Interviewer: The target is the Spo0E like sporulation regulatory protein from Brevibacillus: MSGILKHAPPIKDMVITLQQQLVVLVQEKGSFSHPTVVALSKELDEYVLQLQSQRFQQYKKSRQMEEREHC

The starting design is a 124-residue nanobody: EVQLVESGGGVVQPGGSLRLSCAASGFDIHLYVMYWYRQAAGIERELIASINAIGIINYADSVKGRFTISRDNSENTMYLQMNSLRAEDTGLYYCVKGVRVLRFPRDESDLDHWGQGTLVTVSS

The predicted pose of the binder on its target:
């Protein structure tokens, strides 16, 4: 019996998983306006925002190293 | 910082073709709804094409069958292939980044960033 692992997948993996689920759900419901599709898309929006926020913080850290050159 | 840079506009004869490009930086283009808008002189901006984060595409009736939206995620670039161009297609074409992964509200609150536009002129 596999135990329940602590749930901590990378945000990138969550985005991929939810995108795949959303494709299937839209095909099943036949509409973007179905309440279940809207709910899943809003959840995915939150993960996308988190992913882009992480990438922006990494960019800022890289730029701070470049600002220290003085000669 | 989010930037959108359109290119590929120009002067073309009726029936001709152009391919517009929108190079994006500061975000991943495949994670959002992306739009092409156009504006002719003295007219409000018109939504002509969109592609959402799961690859579903919509076109305005005025361009359906003649224009094709696509994107290349490895180059972070969106394209608009315009065929069978007509005089009424003349205008300034904008690339627009959405806030959401799917298009639900149709108001401007979903439109996050606009490019400078690229001019398309179809001269008879």

How does it sit on the target?

Designer: Its three binding loops lie against a mostly helical surface. Numbering runs sequentially along each chain, with no antibody scheme. In CDR1, D28 forms a salt bridge with target R55, while L31 and Y32 rest on target V48. In CDR2, the A53 backbone hydrogen-bonds to target Q19, I54 covers target L22, V23 and V26, and I56 meets the target's loop residue F32.

In CDR3, R100 forms a salt bridge with target D45. V101 lies against target S41, L44 and D45, with a backbone hydrogen bond to D45. L102 contacts target L22 and S41, and F104 contacts target F32 and V38.

All structures and binding verdicts here come from computation, not experiment.

Interviewer: What does R100T do in CDR3?

Designer: It is predicted to impair binding relative to the parent sequence, meaning the best design so far. Threonine is short and neutral, so it cannot reproduce arginine's salt bridge with target D45. That loss is a plausible cause, though the candidate has no reliable pose to inspect.

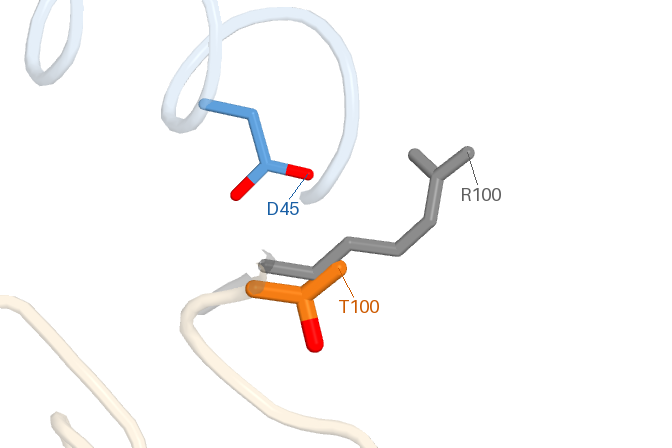
R100T beside target D45, with the old side chain in gray, the new one in orange and the target in blue. These views use one predicted model apiece and draw its polar contacts as dashes; a bond that most other predictions lack is treated as absent in the text.

Interviewer: And R100Q, with a longer side chain?

Designer: It also underperforms in silico, and its placement is uncertain. Glutamine has more reach than threonine and can donate hydrogen bonds, but it is uncharged. Together, these candidates suggest that arginine's charge or full length matters beside target D45.

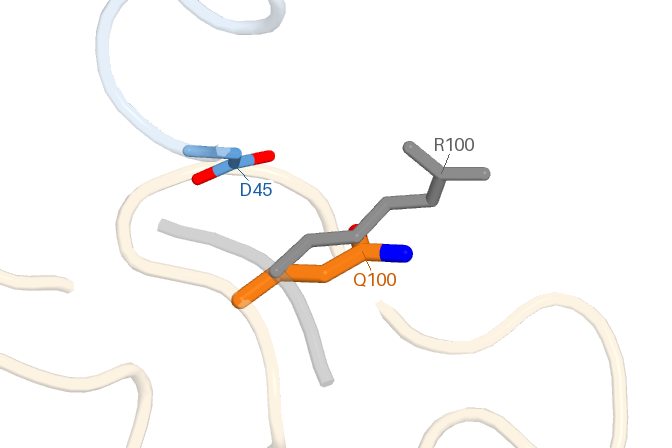
R100Q shown with target D45.

Interviewer: What about D28H in CDR1?

Designer: That candidate is inferior by the score. Aspartate offers a negative charge to target R55, whereas histidine is mostly neutral. No dependable pose emerges, so I can only infer that giving up the salt bridge is the cost.

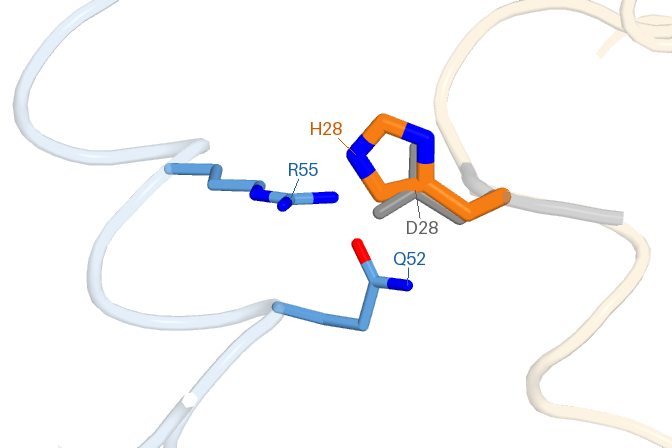
D28H laid onto the earlier design's pose, with target Q52 and R55.

Interviewer: Suppose D28F comes together with N52Y in CDR2.

Designer: The pair underperforms in silico. Phenylalanine removes the charge facing target R55, while tyrosine adds bulk where N52 only grazes target F32. Neither ring can be placed with confidence, and their effects cannot be separated.

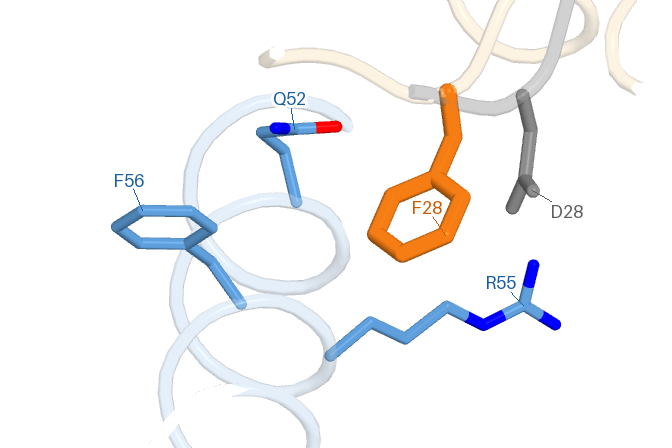
D28F near target Q52, R55 and F56.

Interviewer: How do V101R and F104G fare in CDR3?

Designer: They are predicted to impair binding severely. A long, charged residue replaces the compact valine against target S41, L44 and D45, and glycine removes the ring covering target F32 and V38. Either could disrupt the hydrophobic fit, but the model settles on no clear arrangement.

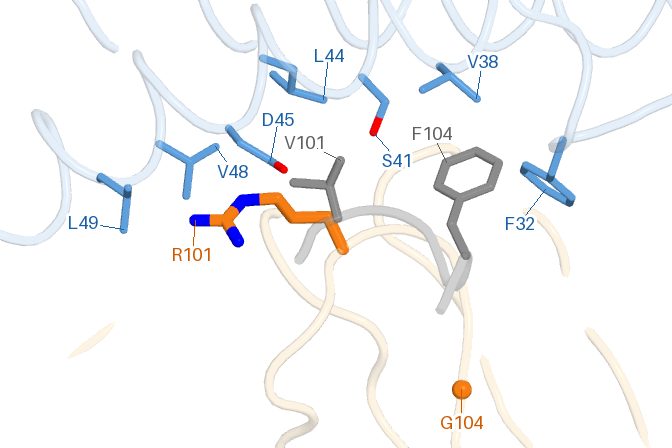
V101R and F104G with target residues including F32, V38, S41, L44 and D45.

Interviewer: What happens with H30S in CDR1?

Designer: It is inferior by the score, so the starting design remains the parent sequence. H30 only brushes target Q19, and the serine candidate has no trustworthy pose. The contacts do not explain this result.

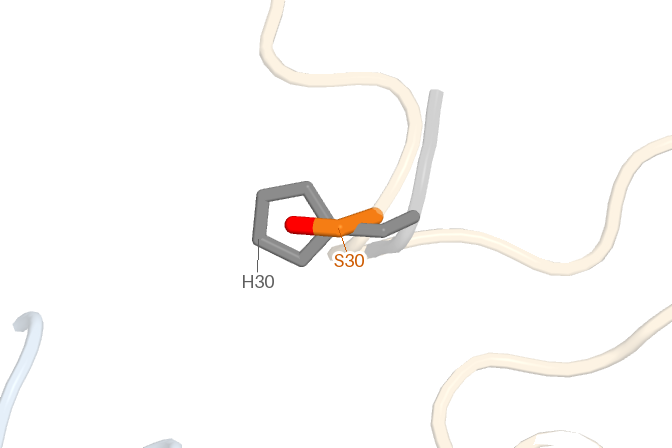
H30S, with no target residue near enough to be drawn.

Interviewer: And I56Y in CDR2?

Designer: This change is predicted to improve binding and enters the parent sequence. Isoleucine contacts target F32; tyrosine keeps that contact and extends to target V26. Binder L102 also gains contact with target F32. The broad aromatic ring probably covers this hydrophobic patch, where helix meets loop, more completely.

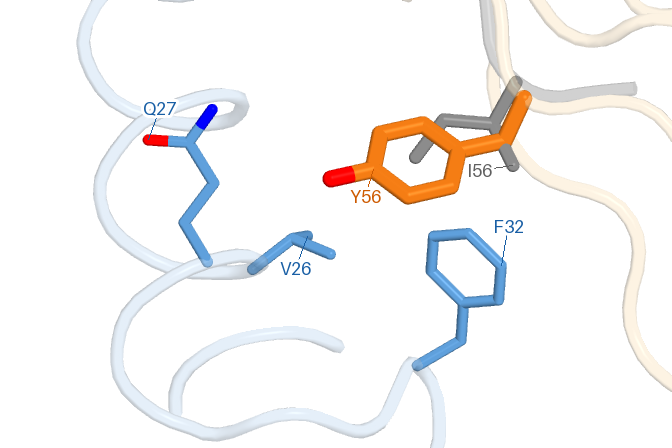
I56Y with target V26, Q27 and F32.

Interviewer: What does Y32F do in the binder's CDR1?

Designer: It is about level by the score and is not kept. The ring still rests on target V48 and now touches target Q52, while the binder's G26 backbone loses a hydrogen bond to that glutamine. These differences may offset each other, and the tyrosine hydroxyl seems dispensable.

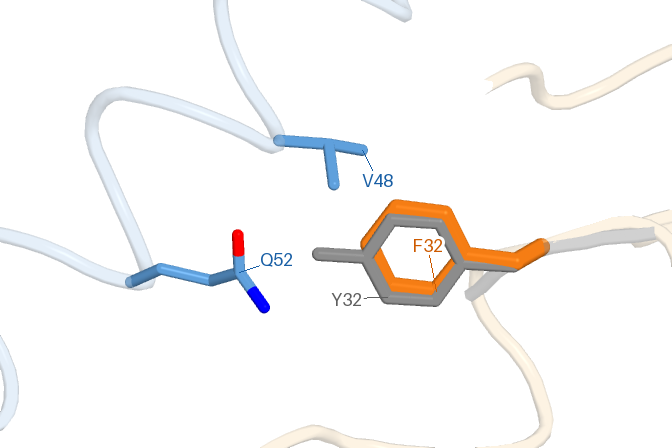
Binder Y32F beside target V48 and Q52.

Interviewer: How about Y32S together with V99K in CDR3?

Designer: This candidate outperforms the parent sequence in silico, and both changes carry forward. Serine gives up tyrosine's contact with target V48 and finds no lasting partner. V99 has no stable target contact, while K99 just reaches target D45. The hydrogen bond from binder G26 to target Q52 goes, as does the packing of binder V101 against target D45.

Extra positive charge near that aspartate might help, but the contacts do not account for the gain, and neither change can be credited alone.

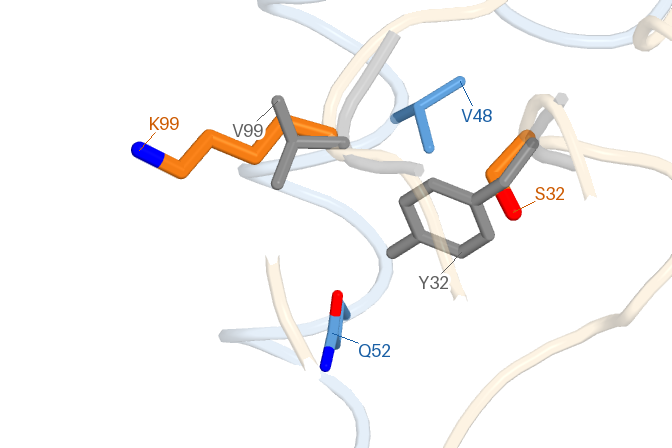
Y32S and V99K shown with target V48 and Q52.

Interviewer: What follows from L102F in CDR3?

Designer: It underperforms by a wide margin in silico. Leucine fits among target L22, F32 and S41, whereas the phenylalanine candidate cannot be positioned reliably. Both residues are hydrophobic, so shape is the likely issue: a larger, rigid ring may not fit the space.

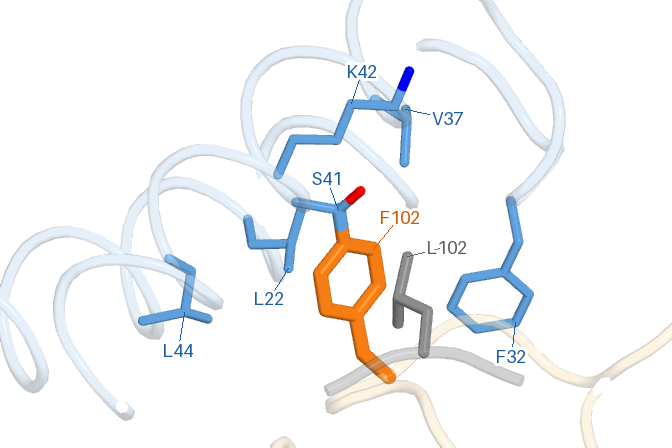
L102F among target residues including L22, F32, S41 and L44.

Interviewer: And L31W in CDR1?

Designer: It is far inferior by the score. In the parent sequence, leucine lies against target V15 and V48. Tryptophan keeps those and adds target I16 and Q19, while binder V101 regains its packing against target D45. The added contacts leave the drop unexplained, though the large ring may be awkward to accommodate.

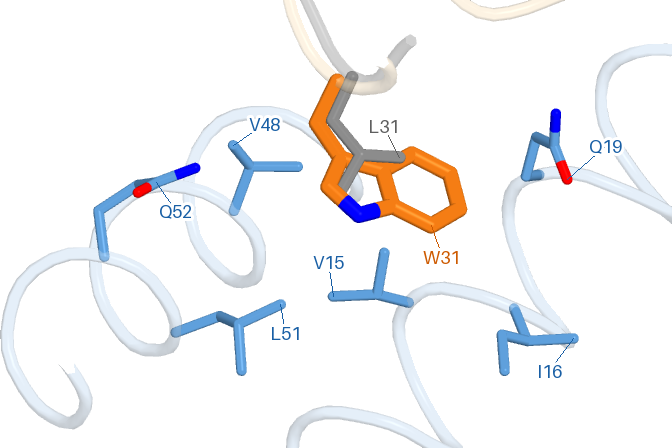
L31W with target residues including V15, I16, Q19 and V48.

Interviewer: What if CDR3 takes R100G and R103I?

Designer: Together they are predicted to impair binding greatly. By now R100 packs against target D45, and R103 makes only glancing contact with target F32. The changes remove positive charge, and glycine may loosen the loop. With the pose unresolved, I cannot divide the blame, although the result agrees with the other R100 replacements.

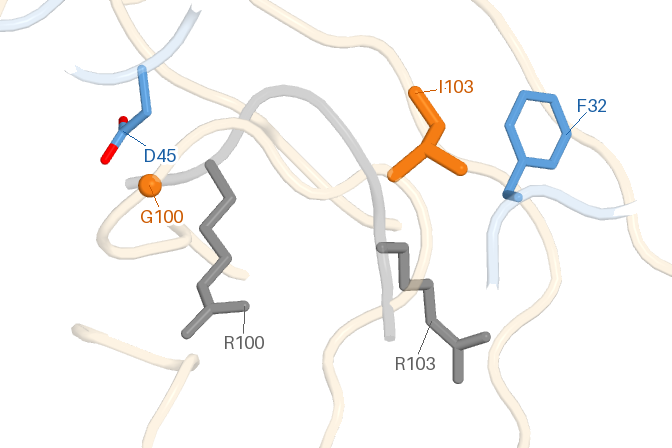
R100G and R103I with target F32 and D45.

Interviewer: How does V101M compare in the same loop?

Designer: It underperforms heavily in silico. Methionine keeps the contact with target L44 and the backbone hydrogen bond to target D45, but trades target S41 for Q19. The binder's H30 backbone also gains a hydrogen bond to that glutamine. I infer that this site suits a short, branched side chain, which would also fit the candidate containing V101R.

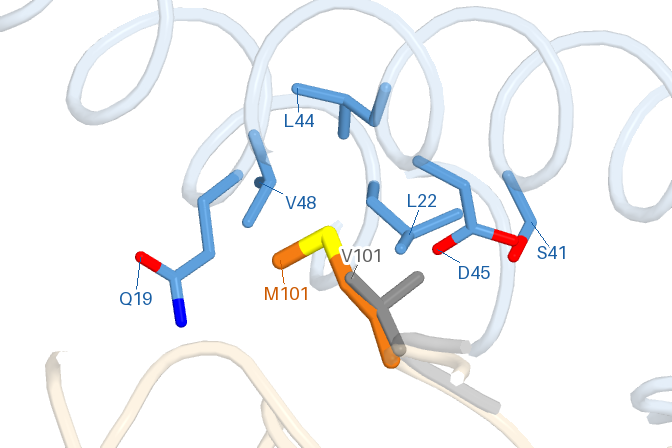
V101M amid target residues including Q19, S41, L44 and D45.

Interviewer: What about L31I in CDR1?

Designer: The change is predicted to impair binding. Isoleucine retains target V48 but loses target V15, although the binder's H30 backbone gains a hydrogen bond to target Q19. Isoleucine is leucine's size but branches closer to the backbone. Taken with L31W, this suggests that leucine's particular shape matters.

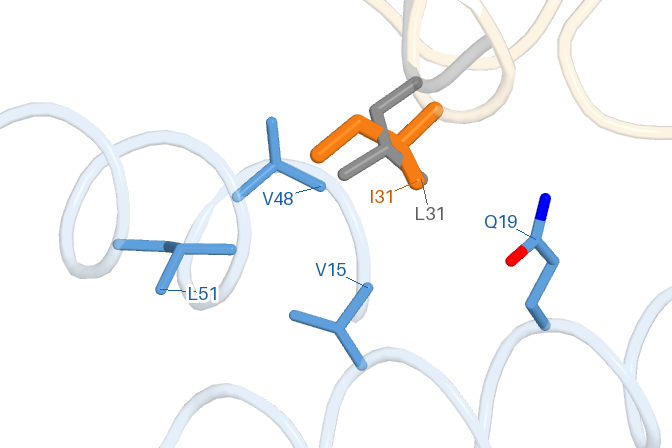
L31I with target V15, Q19, V48 and L51.

Interviewer: And L102Y combined with R103N in CDR3?

Designer: That candidate is much inferior by the score. Tyrosine keeps leucine's contacts with target L22 and S41, loses target F32, and meets target Q19, L44 and D45, hydrogen-bonding to Q19. Where R103 skims target F32, asparagine lies against target S41 and K42 and hydrogen-bonds to S41. Both new residues make backbone hydrogen bonds to target D45.

The pose also shifts. Binder I54 gains target Q19 and F32, and binder V101 gains target V48, but binder L31 leaves target V15 and V48, and binder A53 loses its bond to target Q19. The local gains seem to come at the expense of the overall fit.

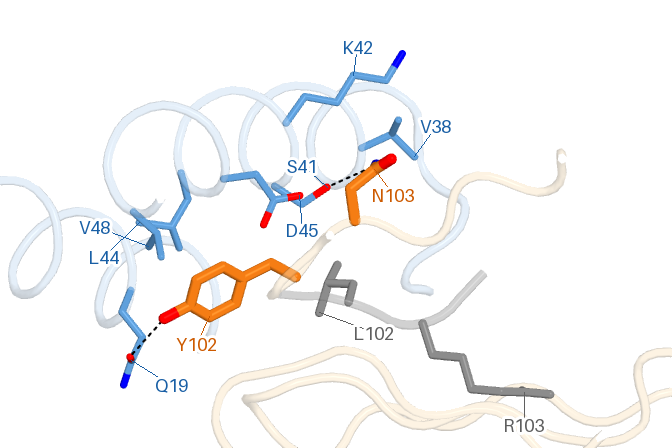
L102Y and R103N with target residues including Q19, S41, K42, L44 and D45.

Interviewer: What does F27H do in CDR1?

Designer: Predicted binding is essentially unchanged, so the parent sequence stays. Phenylalanine lightly touches target Q52, whereas histidine hydrogen-bonds to it, and the binder's H30 backbone gains a bond to target Q19. Such bonds may bring little net benefit because they replace bonds to water.

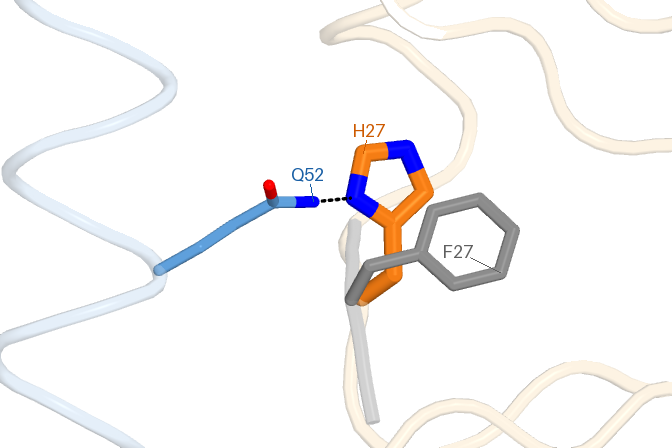
F27H beside target Q52.

Interviewer: And K97S, at the base of CDR3?

Designer: It is superior by the score and becomes the parent sequence. Lysine scarcely reaches target Q52, and serine has no persistent target contact, so the effect appears indirect. Binder framework residues V2 and S25 now rest on target F56 and Y59 respectively, and the binder's D28 backbone hydrogen-bonds to target Q52. Binder L31 loses target V15, and binder A53 loses its bond to target Q19. The smaller residue may let the nanobody settle against the target's aromatic side chains.

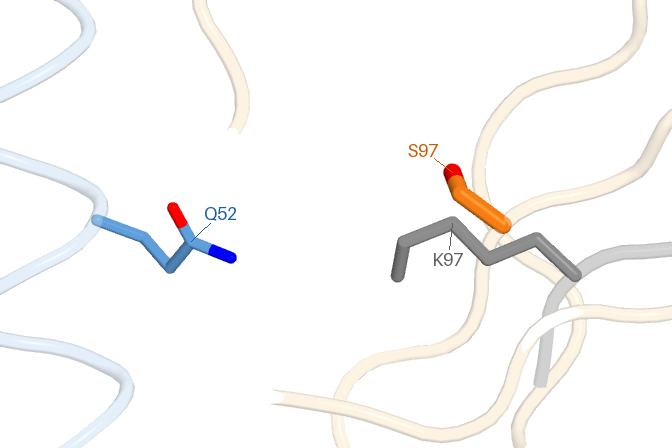
K97S shown with target Q52.

Interviewer: Which design ranks highest overall?

Designer: The one carrying Y32S, I56Y, K97S and V99K. It far outperforms the start in silico, and its interface is predicted with confidence.

Its sequence is: EVQLVESGGGVVQPGGSLRLSCAASGFDIHLSVMYWYRQAAGIERELIASINAIGYINYADSVKGRFTISRDNSENTMYLQMNSLRAEDTGLYYCVSGKRVLRFPRDESDLDHWGQGTLVTVSS

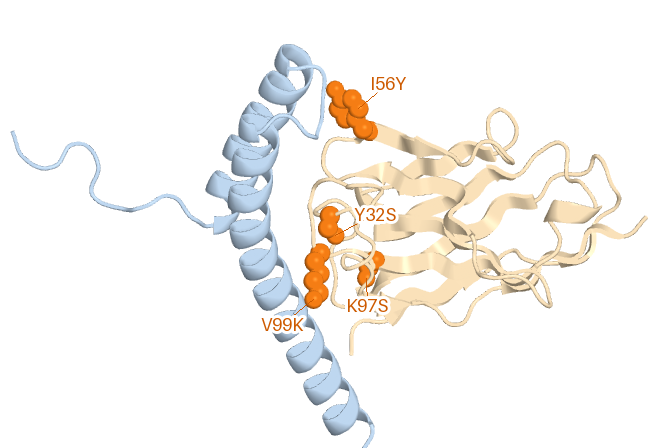
The whole final complex, with the target in pale blue, the binder in pale orange and side chains that differ from the start as orange spheres.

Interviewer: What does this target want from a binder?

Designer: The predictions favor closely fitted hydrophobic side chains. In CDR3, that means compact V101 against target S41, L44 and V48, with its backbone bonded to target D45, and L102 among target L22, F32 and S41. The F104 ring covers target F32 and V38, though no candidate isolates its contribution. In CDR2, I54 covers target L22, V23 and V26, and aromatic Y56 spans target V26 and F32. In CDR1, L31 sits on target V48, L51 and Q52, with F27 also against that glutamine.

Around these, they favor binder R100 beside target D45 and retaining binder D28, although in the final model these residues contribute packing and a backbone hydrogen bond rather than their initial salt bridges. They also favor the binder's S32 and K99 as a pair, and a small serine at 97, which accompanies framework contact with target F56 and Y59.

They argue against neutral replacements for the binder's D28 or R100, larger side chains at its positions 31, 101 and 102, and altered branching at 31. Extra contacts alone are a poor guide, since several candidates gain them with no improvement in predicted binding.